# A nanobody loop against a PqqD family protein

The starting design is a nanobody that lays its CDR3 loop along a strand of the target, a PqqD family protein from unclassified Sorangiineae, and reaches across to a helix.

Target sequence: MGIDADGRVLIAQNVHVREFDGELVILDLAKGDYFGINEIGARLWRGLEMGKSCAELARDLATEYDADPGLLLADLVALTDDFIAKGLVVPRASTG

Starting nanobody: DVQLVESGGGLVQAGGSLGLSCAASGTLGNVYSVGWYRQAPGKQREMVATSASDGSTNYADSAKGRFTISRDNAKNTVYLQMNSLKPEDTAVYYCNYVIRLRESLYKFYWGQGTQVTVSS

Folding the sequences together gives this model.
């Protein structure tokens, strides 16, 4: 089950991030897992932290990088689905 | 998942040599990089040497010319040859694998560490 393009997420409890050269290291203290995301993934993570949806982020980043927003949206949704599958973010419980 | 087991640590005299190895088991997937880190008492964990999948290596200044990282992909094993050891190299040494899960996402795995003690 994938996140809707307009869906929003919350960062999971006990997840902490540290930035190295535009990339993020994500620490899940509950499970003891460490993840890294590259510079583009870091832009997604920070946007999700701010409460933005993948659709909003795809529009913002497509303009900034002069990129195809539909392809970018698909990539952002897929990466957000991975964050959900790894327990790093959770879909917002309310549909509102 | 991936399990890492370090070995080869021990007590050695200053000026001596020691070889560390790290055996990886489990489902490795796409290995992006491997490396060695160390943590001395009262200090933060620091990089010692890394080896990327493209064959490039990177060493901390304190290790250059004395330490050599190598890997045997057939055995899923990474090595650290340490020569001309100094008391300041005393630390717990941890091996690290970085697995690429997708283009933008990778997962870090760490071993439990092996103690290296260099006496003067």
């Amino acid at each position: 089950m994938g996140i809707d393009a307009d869906g929003r997420v919350l960062i999971a409890q006990n997840v902490h991030v540290r930035e190295f050269d535009g990339e993020l290291v994500i620490l899940d203290l509950a499970k003891g897992d460490y993840f890294g995301i590259n510079e583009i993934g870091a832009r997604l993570w920070r946007g999700l932290e701010m409460g933005k949806s993948c659709a909003e982020l795809a529009r913002d980043l497509a303009t900034e990088y002069d990129a195809d927003p539909g392809l970018l949206l698909a990539d952002l949704v897929a990466l957000t689905d991975d964050f959900i599958a790894k327990g790093l973010v959770v879909p917002r419980a309310s549909t509102g | 998942d991936v399990q890492l087991v370090e070995s080869g640590g021990g007590l050695v005299q200053a000026g001596g040599s020691l070889g560390l190895s790290c055996a990886a088991s489990g489902t490795l997937g796409n290995v992006y990089s491997v490396g060695w880190y160390r943590q001395a008492p009262g200090k933060q964990r620091e990089m010692v040497a890394t080896s990327a999948s493209d064959g490039s290596t990177n060493y901390a200044d304190s290790a250059k010319g004395r330490f050599t990282i190598s890997r045997d992909n057939a055995k899923n094993t990474v090595y650290l040859q340490m020569n001309s050891l100094k008391p300041e190299d005393t630390a717990v040494y941890y091996c690290n694998y970085v697995i690429r899960l997708r283009e933008s996402l990778y997962k870090f795995y760490w071993g439990q560490g092996t103690q290296v003690t260099v006496s003067s």

Numbering is sequential along each chain, with no antibody scheme. Residues named here with numbers above 100 are the binder's, and the rest are the target's. All structures and binding effects are computed, not measured.

The backbones of Ser104, Tyr106 and Phe108 hydrogen-bond to those of Asn38, Gly36 and Tyr34, respectively. Leu105 rests against Phe35, Ile37 and Leu79, and framework Trp110 against Tyr34. Lys107 forms a salt bridge with Asp33 on the strand, and Arg102 with Asp82 on the helix. Each round edits the best design so far, called the parent.

## Round 1: position 102

What does histidine in place of Arg102 do to binding? Predicted binding is about the same, so the parent stays. Arginine lies against Ala78 and Leu79 and pairs with Asp82, while the shorter histidine touches only Leu79. New contacts of Leu101 with Lys86 and Leu105 with Phe83 may offset the lost salt bridge.

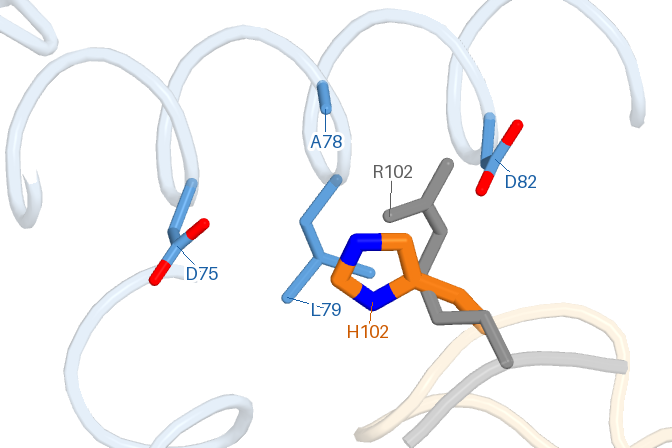
Histidine (orange) in place of Arg102 (gray), with target Asp75, Ala78, Leu79 and Asp82 in blue. Here and below, any dashes link polar atoms that lie close in one sampled model; the text counts only contacts that most of the models share.

## Round 2: position 105

Is isoleucine in place of Leu105 better, worse or a tie? Far worse, by prediction. Leucine nestles among Phe35, Ile37 and Leu79, but the variant cannot be placed reliably on the target. Isoleucine is equally hydrophobic, so its branch beside the backbone is a plausible culprit.

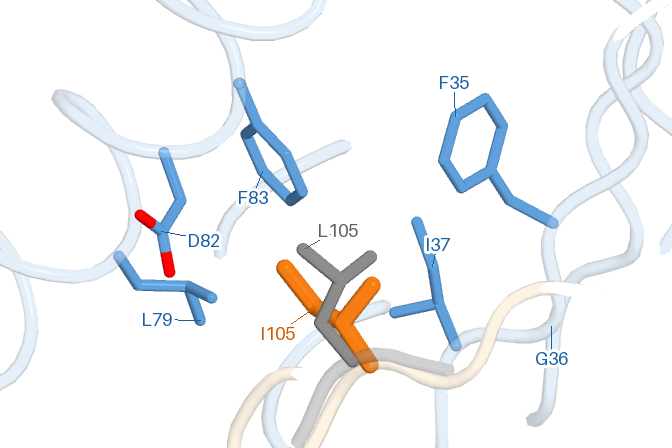
Isoleucine in place of Leu105, with target Phe35, Ile37, Leu79 and Phe83.

## Round 3: positions 105 and 108

Do methionine in place of Leu105 and isoleucine in place of Phe108 hurt binding? No, they are predicted to help, and this becomes the parent. Flexible methionine keeps leucine's partners and also reaches Phe83, perhaps filling the hydrophobic patch better. Ile108 retains the backbone bond and the packing on Tyr34 and Phe35, but gives up Gly36. Ser104 loses its additional hydrogen bond to Asn38. Neither edit can be credited alone.

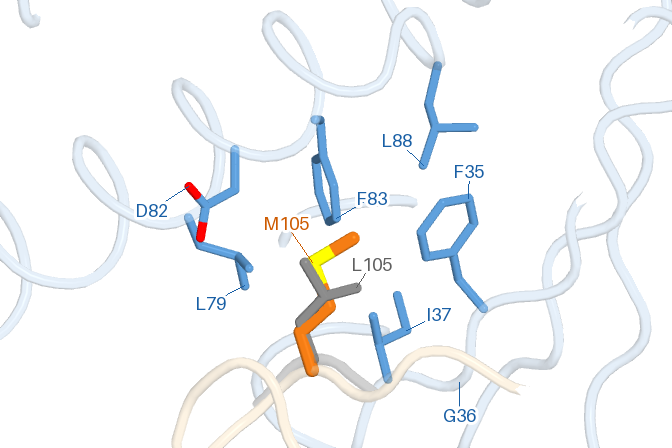
Methionine in place of Leu105, with target Phe35, Ile37, Leu79, Phe83 and Leu88.

## Round 4: positions 104 and 108

Does binding get worse or better with asparagine in place of Ser104 and lysine in place of Ile108? Much worse, most likely, and no dependable complex emerges. Both original residues pair with the target's backbone. Asparagine may crowd the approach to Asn38, or lysine's charge may sit badly against Tyr34 and Phe35.

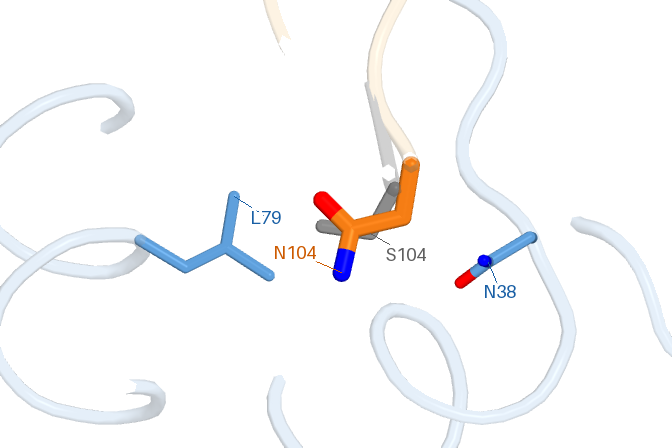
Asparagine in place of Ser104, with target Asn38 and Leu79.

## Round 5: position 107

Does methionine in place of Lys107 weaken or strengthen the association? It weakens it greatly in the prediction, leaving the binder's position uncertain. Lysine lies along Phe35 and pairs with Asp33. Methionine offers similar length without charge, which suggests that the salt bridge matters.

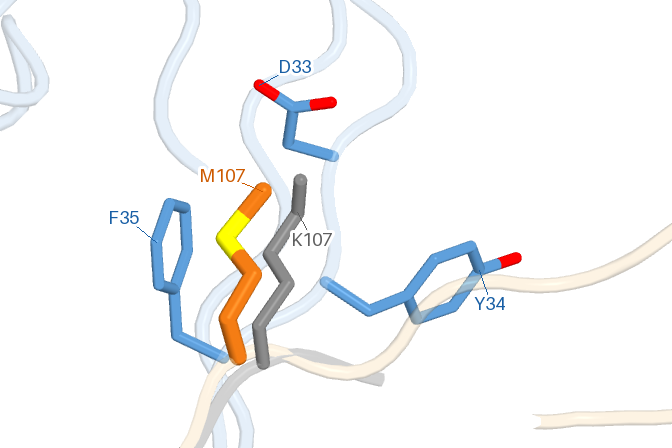
Methionine in place of Lys107, with target Asp33, Tyr34 and Phe35.

## Round 6: position 103

How does lysine in place of Glu103 affect binding? The computed binding is essentially unaltered, and the edit is not kept. Either residue only grazes Asn38, so the reversed charge apparently has no partner here. Ser104 regains its additional bond to Asn38 without clear benefit.

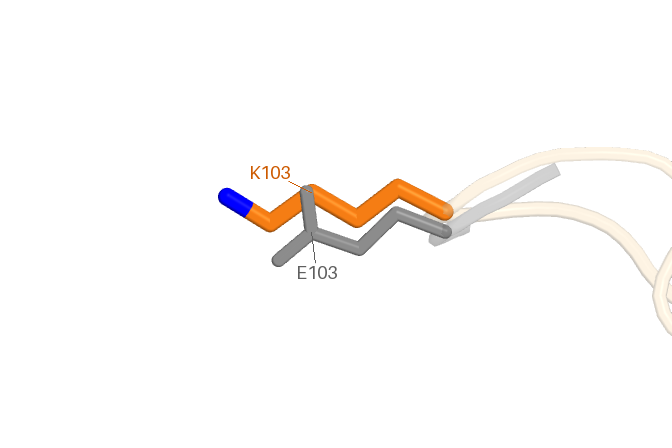
Lysine in place of Glu103, with no target residue near enough to draw.

## Round 7: positions 104 and 106

Better, worse or a tie for leucine in place of Ser104 with arginine in place of Tyr106? The prediction is far worse, with no trustworthy binding arrangement. In the parent these positions hold the backbones of Asn38 and Gly36. Leucine adds bulk and arginine removes a ring lying over the glycine, and either could disturb that pairing.

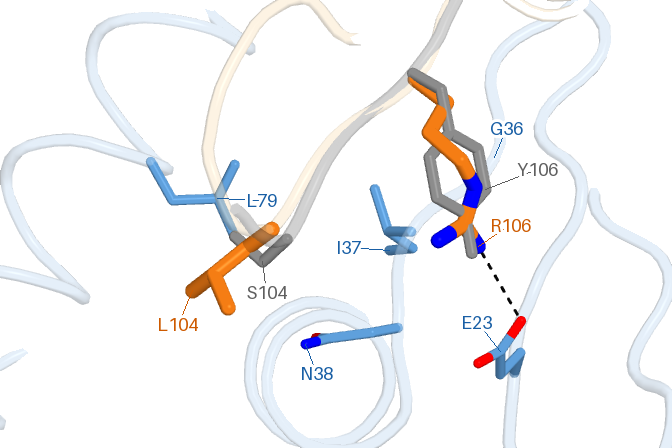
Leucine in place of Ser104 and arginine in place of Tyr106, with target Glu23, Gly36, Ile37, Asn38 and Leu79.

## Round 8: position 106

Does tryptophan in place of Tyr106 hurt binding? No, modelled binding hardly changes, and tyrosine stays. The larger ring system keeps the bond and packing at Gly36 and spreads onto Ile37 and Asn38, while Ile108 loses touch with Phe35. Glycine has no side chain, which probably leaves room for either aromatic.

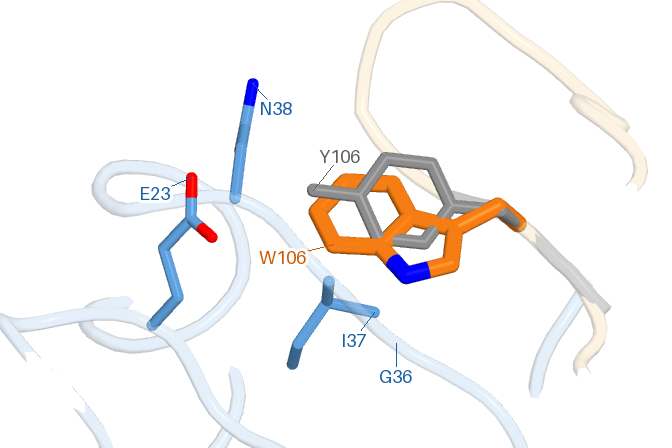
Tryptophan in place of Tyr106, with target Glu23, Gly36, Ile37 and Asn38.

## Round 9: position 107

Does binding get worse or better with arginine in place of Lys107? Most likely neither, so lysine remains. Arginine preserves the Asp33 salt bridge and Phe35 packing, and adds a hydrogen bond to the backbone of Tyr34. Set beside the methionine result, this points to positive charge as the useful feature.

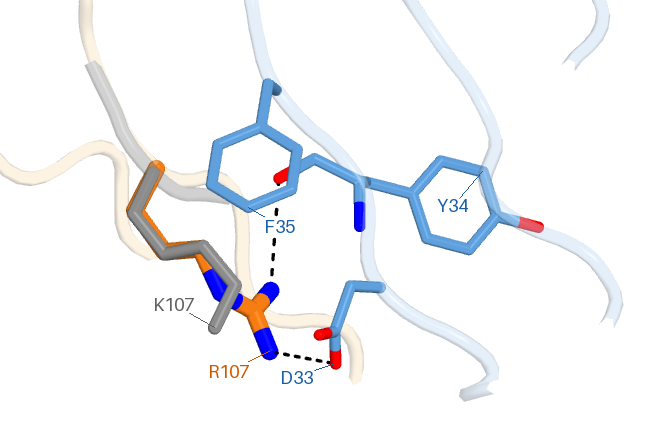
Arginine in place of Lys107, with target Asp33, Tyr34 and Phe35.

## Round 10: position 104

Does isoleucine in place of Ser104 weaken or strengthen the association? It is predicted to weaken it sharply, and the model finds no convincing fit. This time the position changes alone. Serine's backbone bonds to Asn38, and a bulky, branched side chain with no hydroxyl may not suit so close an approach.

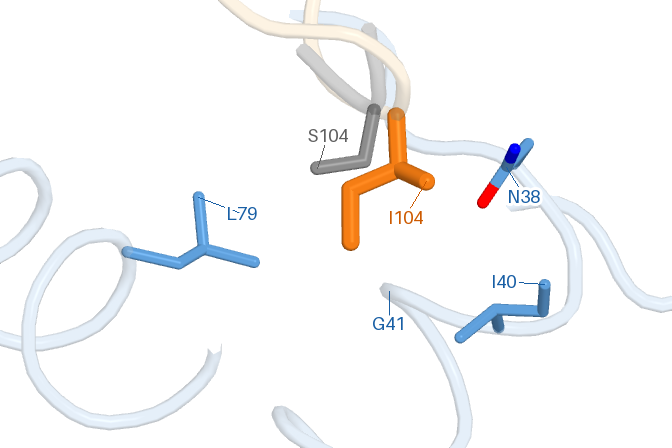
Isoleucine in place of Ser104, with target Asn38, Ile40, Gly41 and Leu79.

## Round 11: positions 104 and 107

What is the effect of glycine in place of Ser104 with isoleucine in place of Lys107? Predicted binding suffers badly, and the complex is left unresolved. Glycine may loosen the backbone beside Asn38, while isoleucine cannot pair with Asp33. The lost charge could explain it all, so we learn little about glycine.

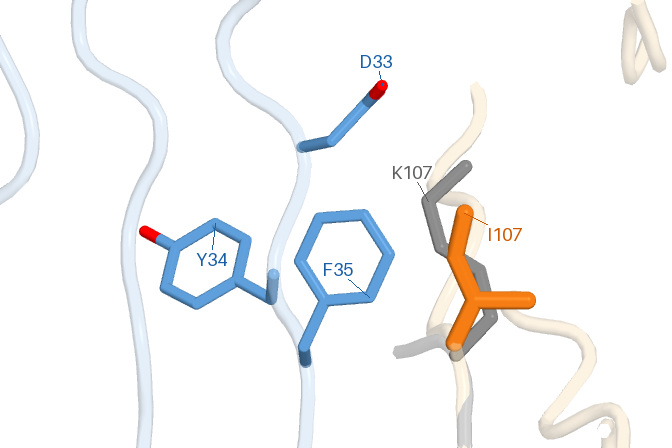
Isoleucine in place of Lys107, with target Asp33, Tyr34 and Phe35.

## Round 12: position 102

Is methionine in place of Arg102 better, worse or a tie? Far worse in the calculation, which yields no reliable placement. In this parent, arginine touches Ala78 and forms a salt bridge with Asp82. Uncharged or weakly charged histidine was tolerated earlier, so the trouble may be methionine's lack of a polar end beside the aspartate.

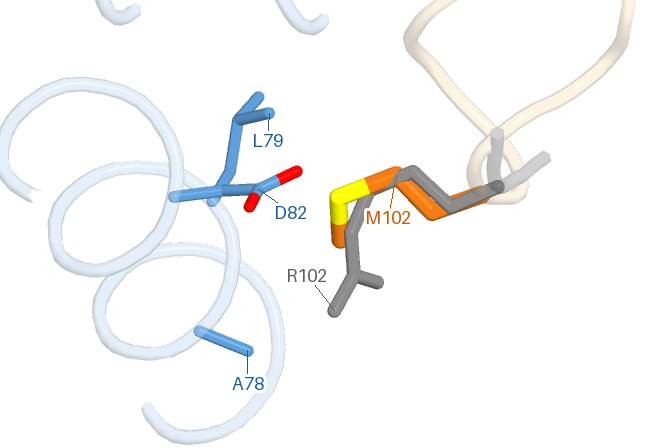
Methionine in place of Arg102, with target Ala78, Leu79 and Asp82.

## Round 13: position 108

Does tryptophan in place of Ile108 hurt binding? Yes, severely by prediction, and the binder has no well-defined seat. Isoleucine packs on Tyr34 and Phe35 while pairing with the strand. Phenylalanine fits here in the starting design, so tryptophan may simply be too large.

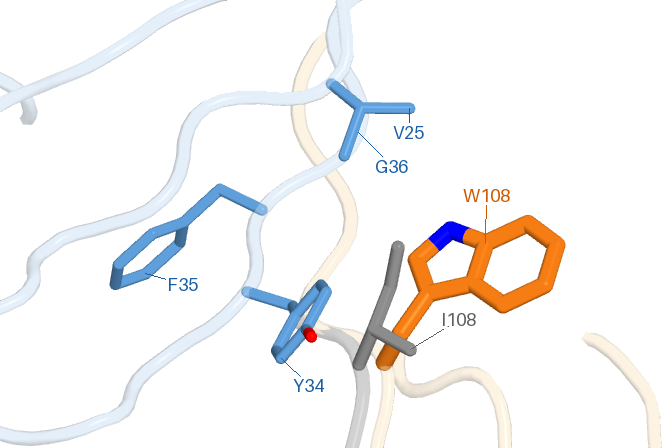
Tryptophan in place of Ile108, with target Val25, Tyr34, Phe35 and Gly36.

## Round 14: position 102

Does binding get worse or better with glutamine in place of Arg102? Better, most likely, and the edit is carried forward. Arginine's salt bridge and packing on the helix give way to a hydrogen bond with Asp82, and Ser104 recovers its additional bond to Asn38. A polar end seems sufficient, and the shorter side chain may let the loop settle more comfortably.

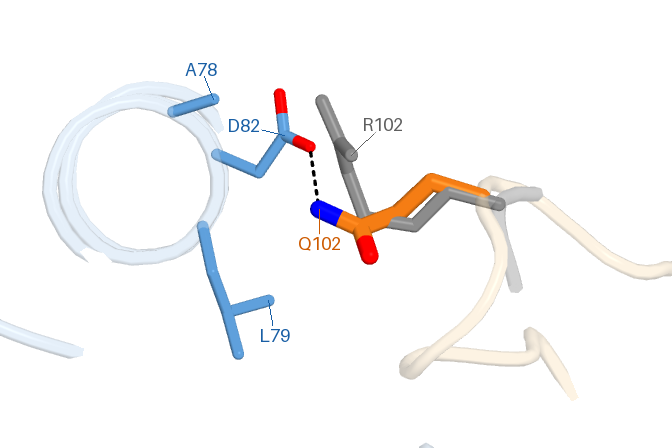
Glutamine in place of Arg102, with target Ala78, Leu79 and Asp82.

## Round 15: position 103

Does lysine in place of Glu103, now alongside Gln102, weaken or strengthen the association? It strengthens it in the model, giving a new parent. Where glutamate merely brushes Asn38, lysine gains a hydrogen bond to it involving the backbone, and a salt bridge with Asp75 on the helix. The same edit tied in round 6, so replacing the neighbouring arginine probably allows lysine to reach this partner.

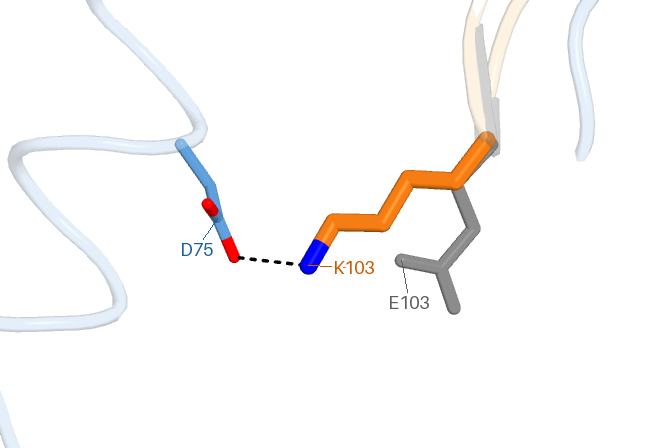
Lysine in place of Glu103, with target Asp75.

## Round 16: positions 101 and 108

What do valine in place of Leu101 and valine in place of Ile108 do to binding? Computed binding falls steeply. Both original side chains touch Phe35 in the parent, and neither valine does, although Val108 keeps its hold on Tyr34. Gln102 gains contact with Leu79, and Met105 with Asp82 and Lys86, without making up the loss. Uncovering Phe35 is a likely cause, but the edits cannot be separated.

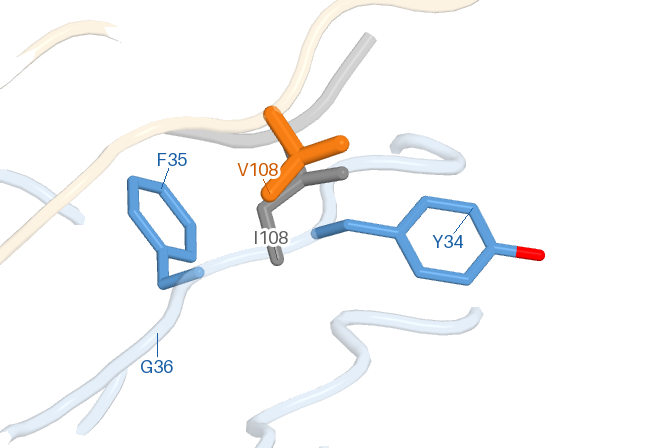
Valine in place of Ile108, with target Tyr34, Phe35 and Gly36.

## Round 17: position 108

Better, worse or a tie for asparagine in place of Ile108? Predictions put it far worse, with no credible bound structure. Asparagine is close to isoleucine in size, but its polar amide is probably a poor substitute for hydrocarbon against Tyr34 and Phe35.

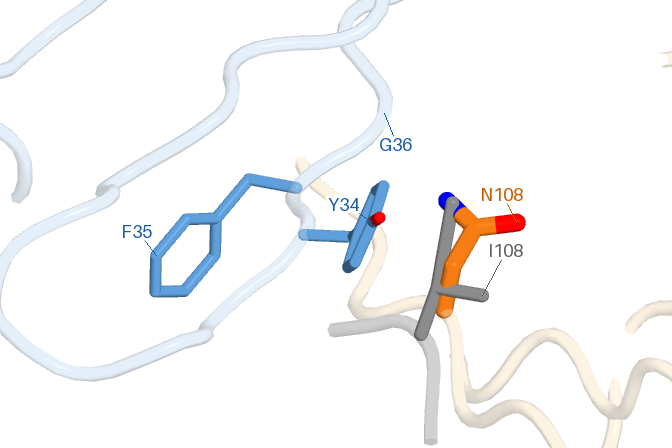
Asparagine in place of Ile108, with target Tyr34, Phe35 and Gly36.

## Round 18: position 101

Does lysine in place of Leu101 hurt binding? Yes, the predicted loss is large. Leucine rests on Phe35, whereas lysine finds no lasting partner, and its charge may be unwelcome near Lys86. Lys103 loses its bond to Asn38, and Met105 picks up Asp82 and Lys86, as it does with the valines. Hydrophobic cover for Phe35 again appears to matter.

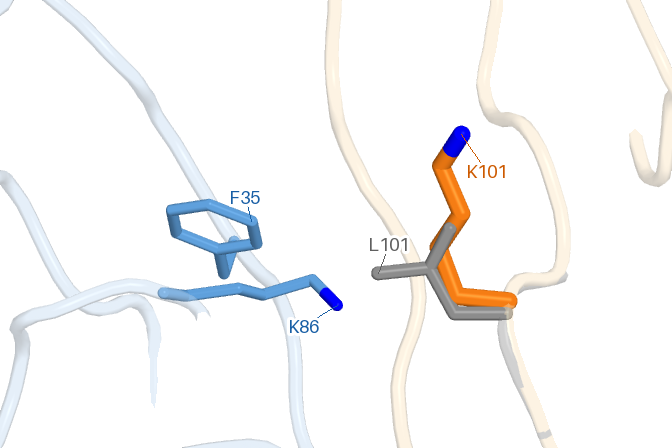
Lysine in place of Leu101, with target Phe35 and Lys86.

## What the target wants

The best design comes from round 15 and carries Gln102, Lys103, Met105 and Ile108. It is predicted to bind far better than the start, with a confidently modelled interface.

Final nanobody: DVQLVESGGGLVQAGGSLGLSCAASGTLGNVYSVGWYRQAPGKQREMVATSASDGSTNYADSAKGRFTISRDNAKNTVYLQMNSLKPEDTAVYYCNYVIRLQKSMYKIYWGQGTQVTVSS

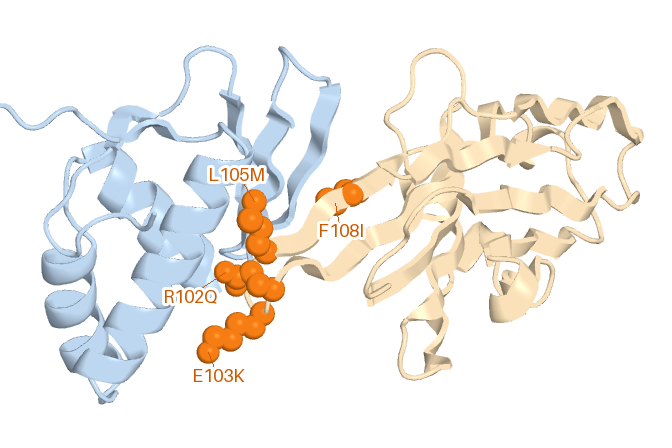
The final complex, with the target in pale blue, the binder in pale orange and the changed side chains as orange spheres.

The predictions favor a loop that pairs with the target's backbone through positions 104, 106 and 108 and surrounds Phe35 with hydrophobic side chains. That means leucine at 101, methionine at 105 reaching Ile37, Leu79 and Phe83, and a medium-sized hydrophobe such as isoleucine at 108. Tyrosine or tryptophan suits position 106 over Gly36, and Trp110 stays against Tyr34. Serine is the safe choice at 104, although only isoleucine is tested there alone.

Around this core, the predictions favor partners for the target's aspartates: lysine or arginine at 107 for Asp33, glutamine at 102 for Asp82 and, with that glutamine present, lysine at 103 for Asp75. They argue against lysine at 101, methionine at 102 or 107, isoleucine at 104 or 105, and an oversized or polar side chain at 108.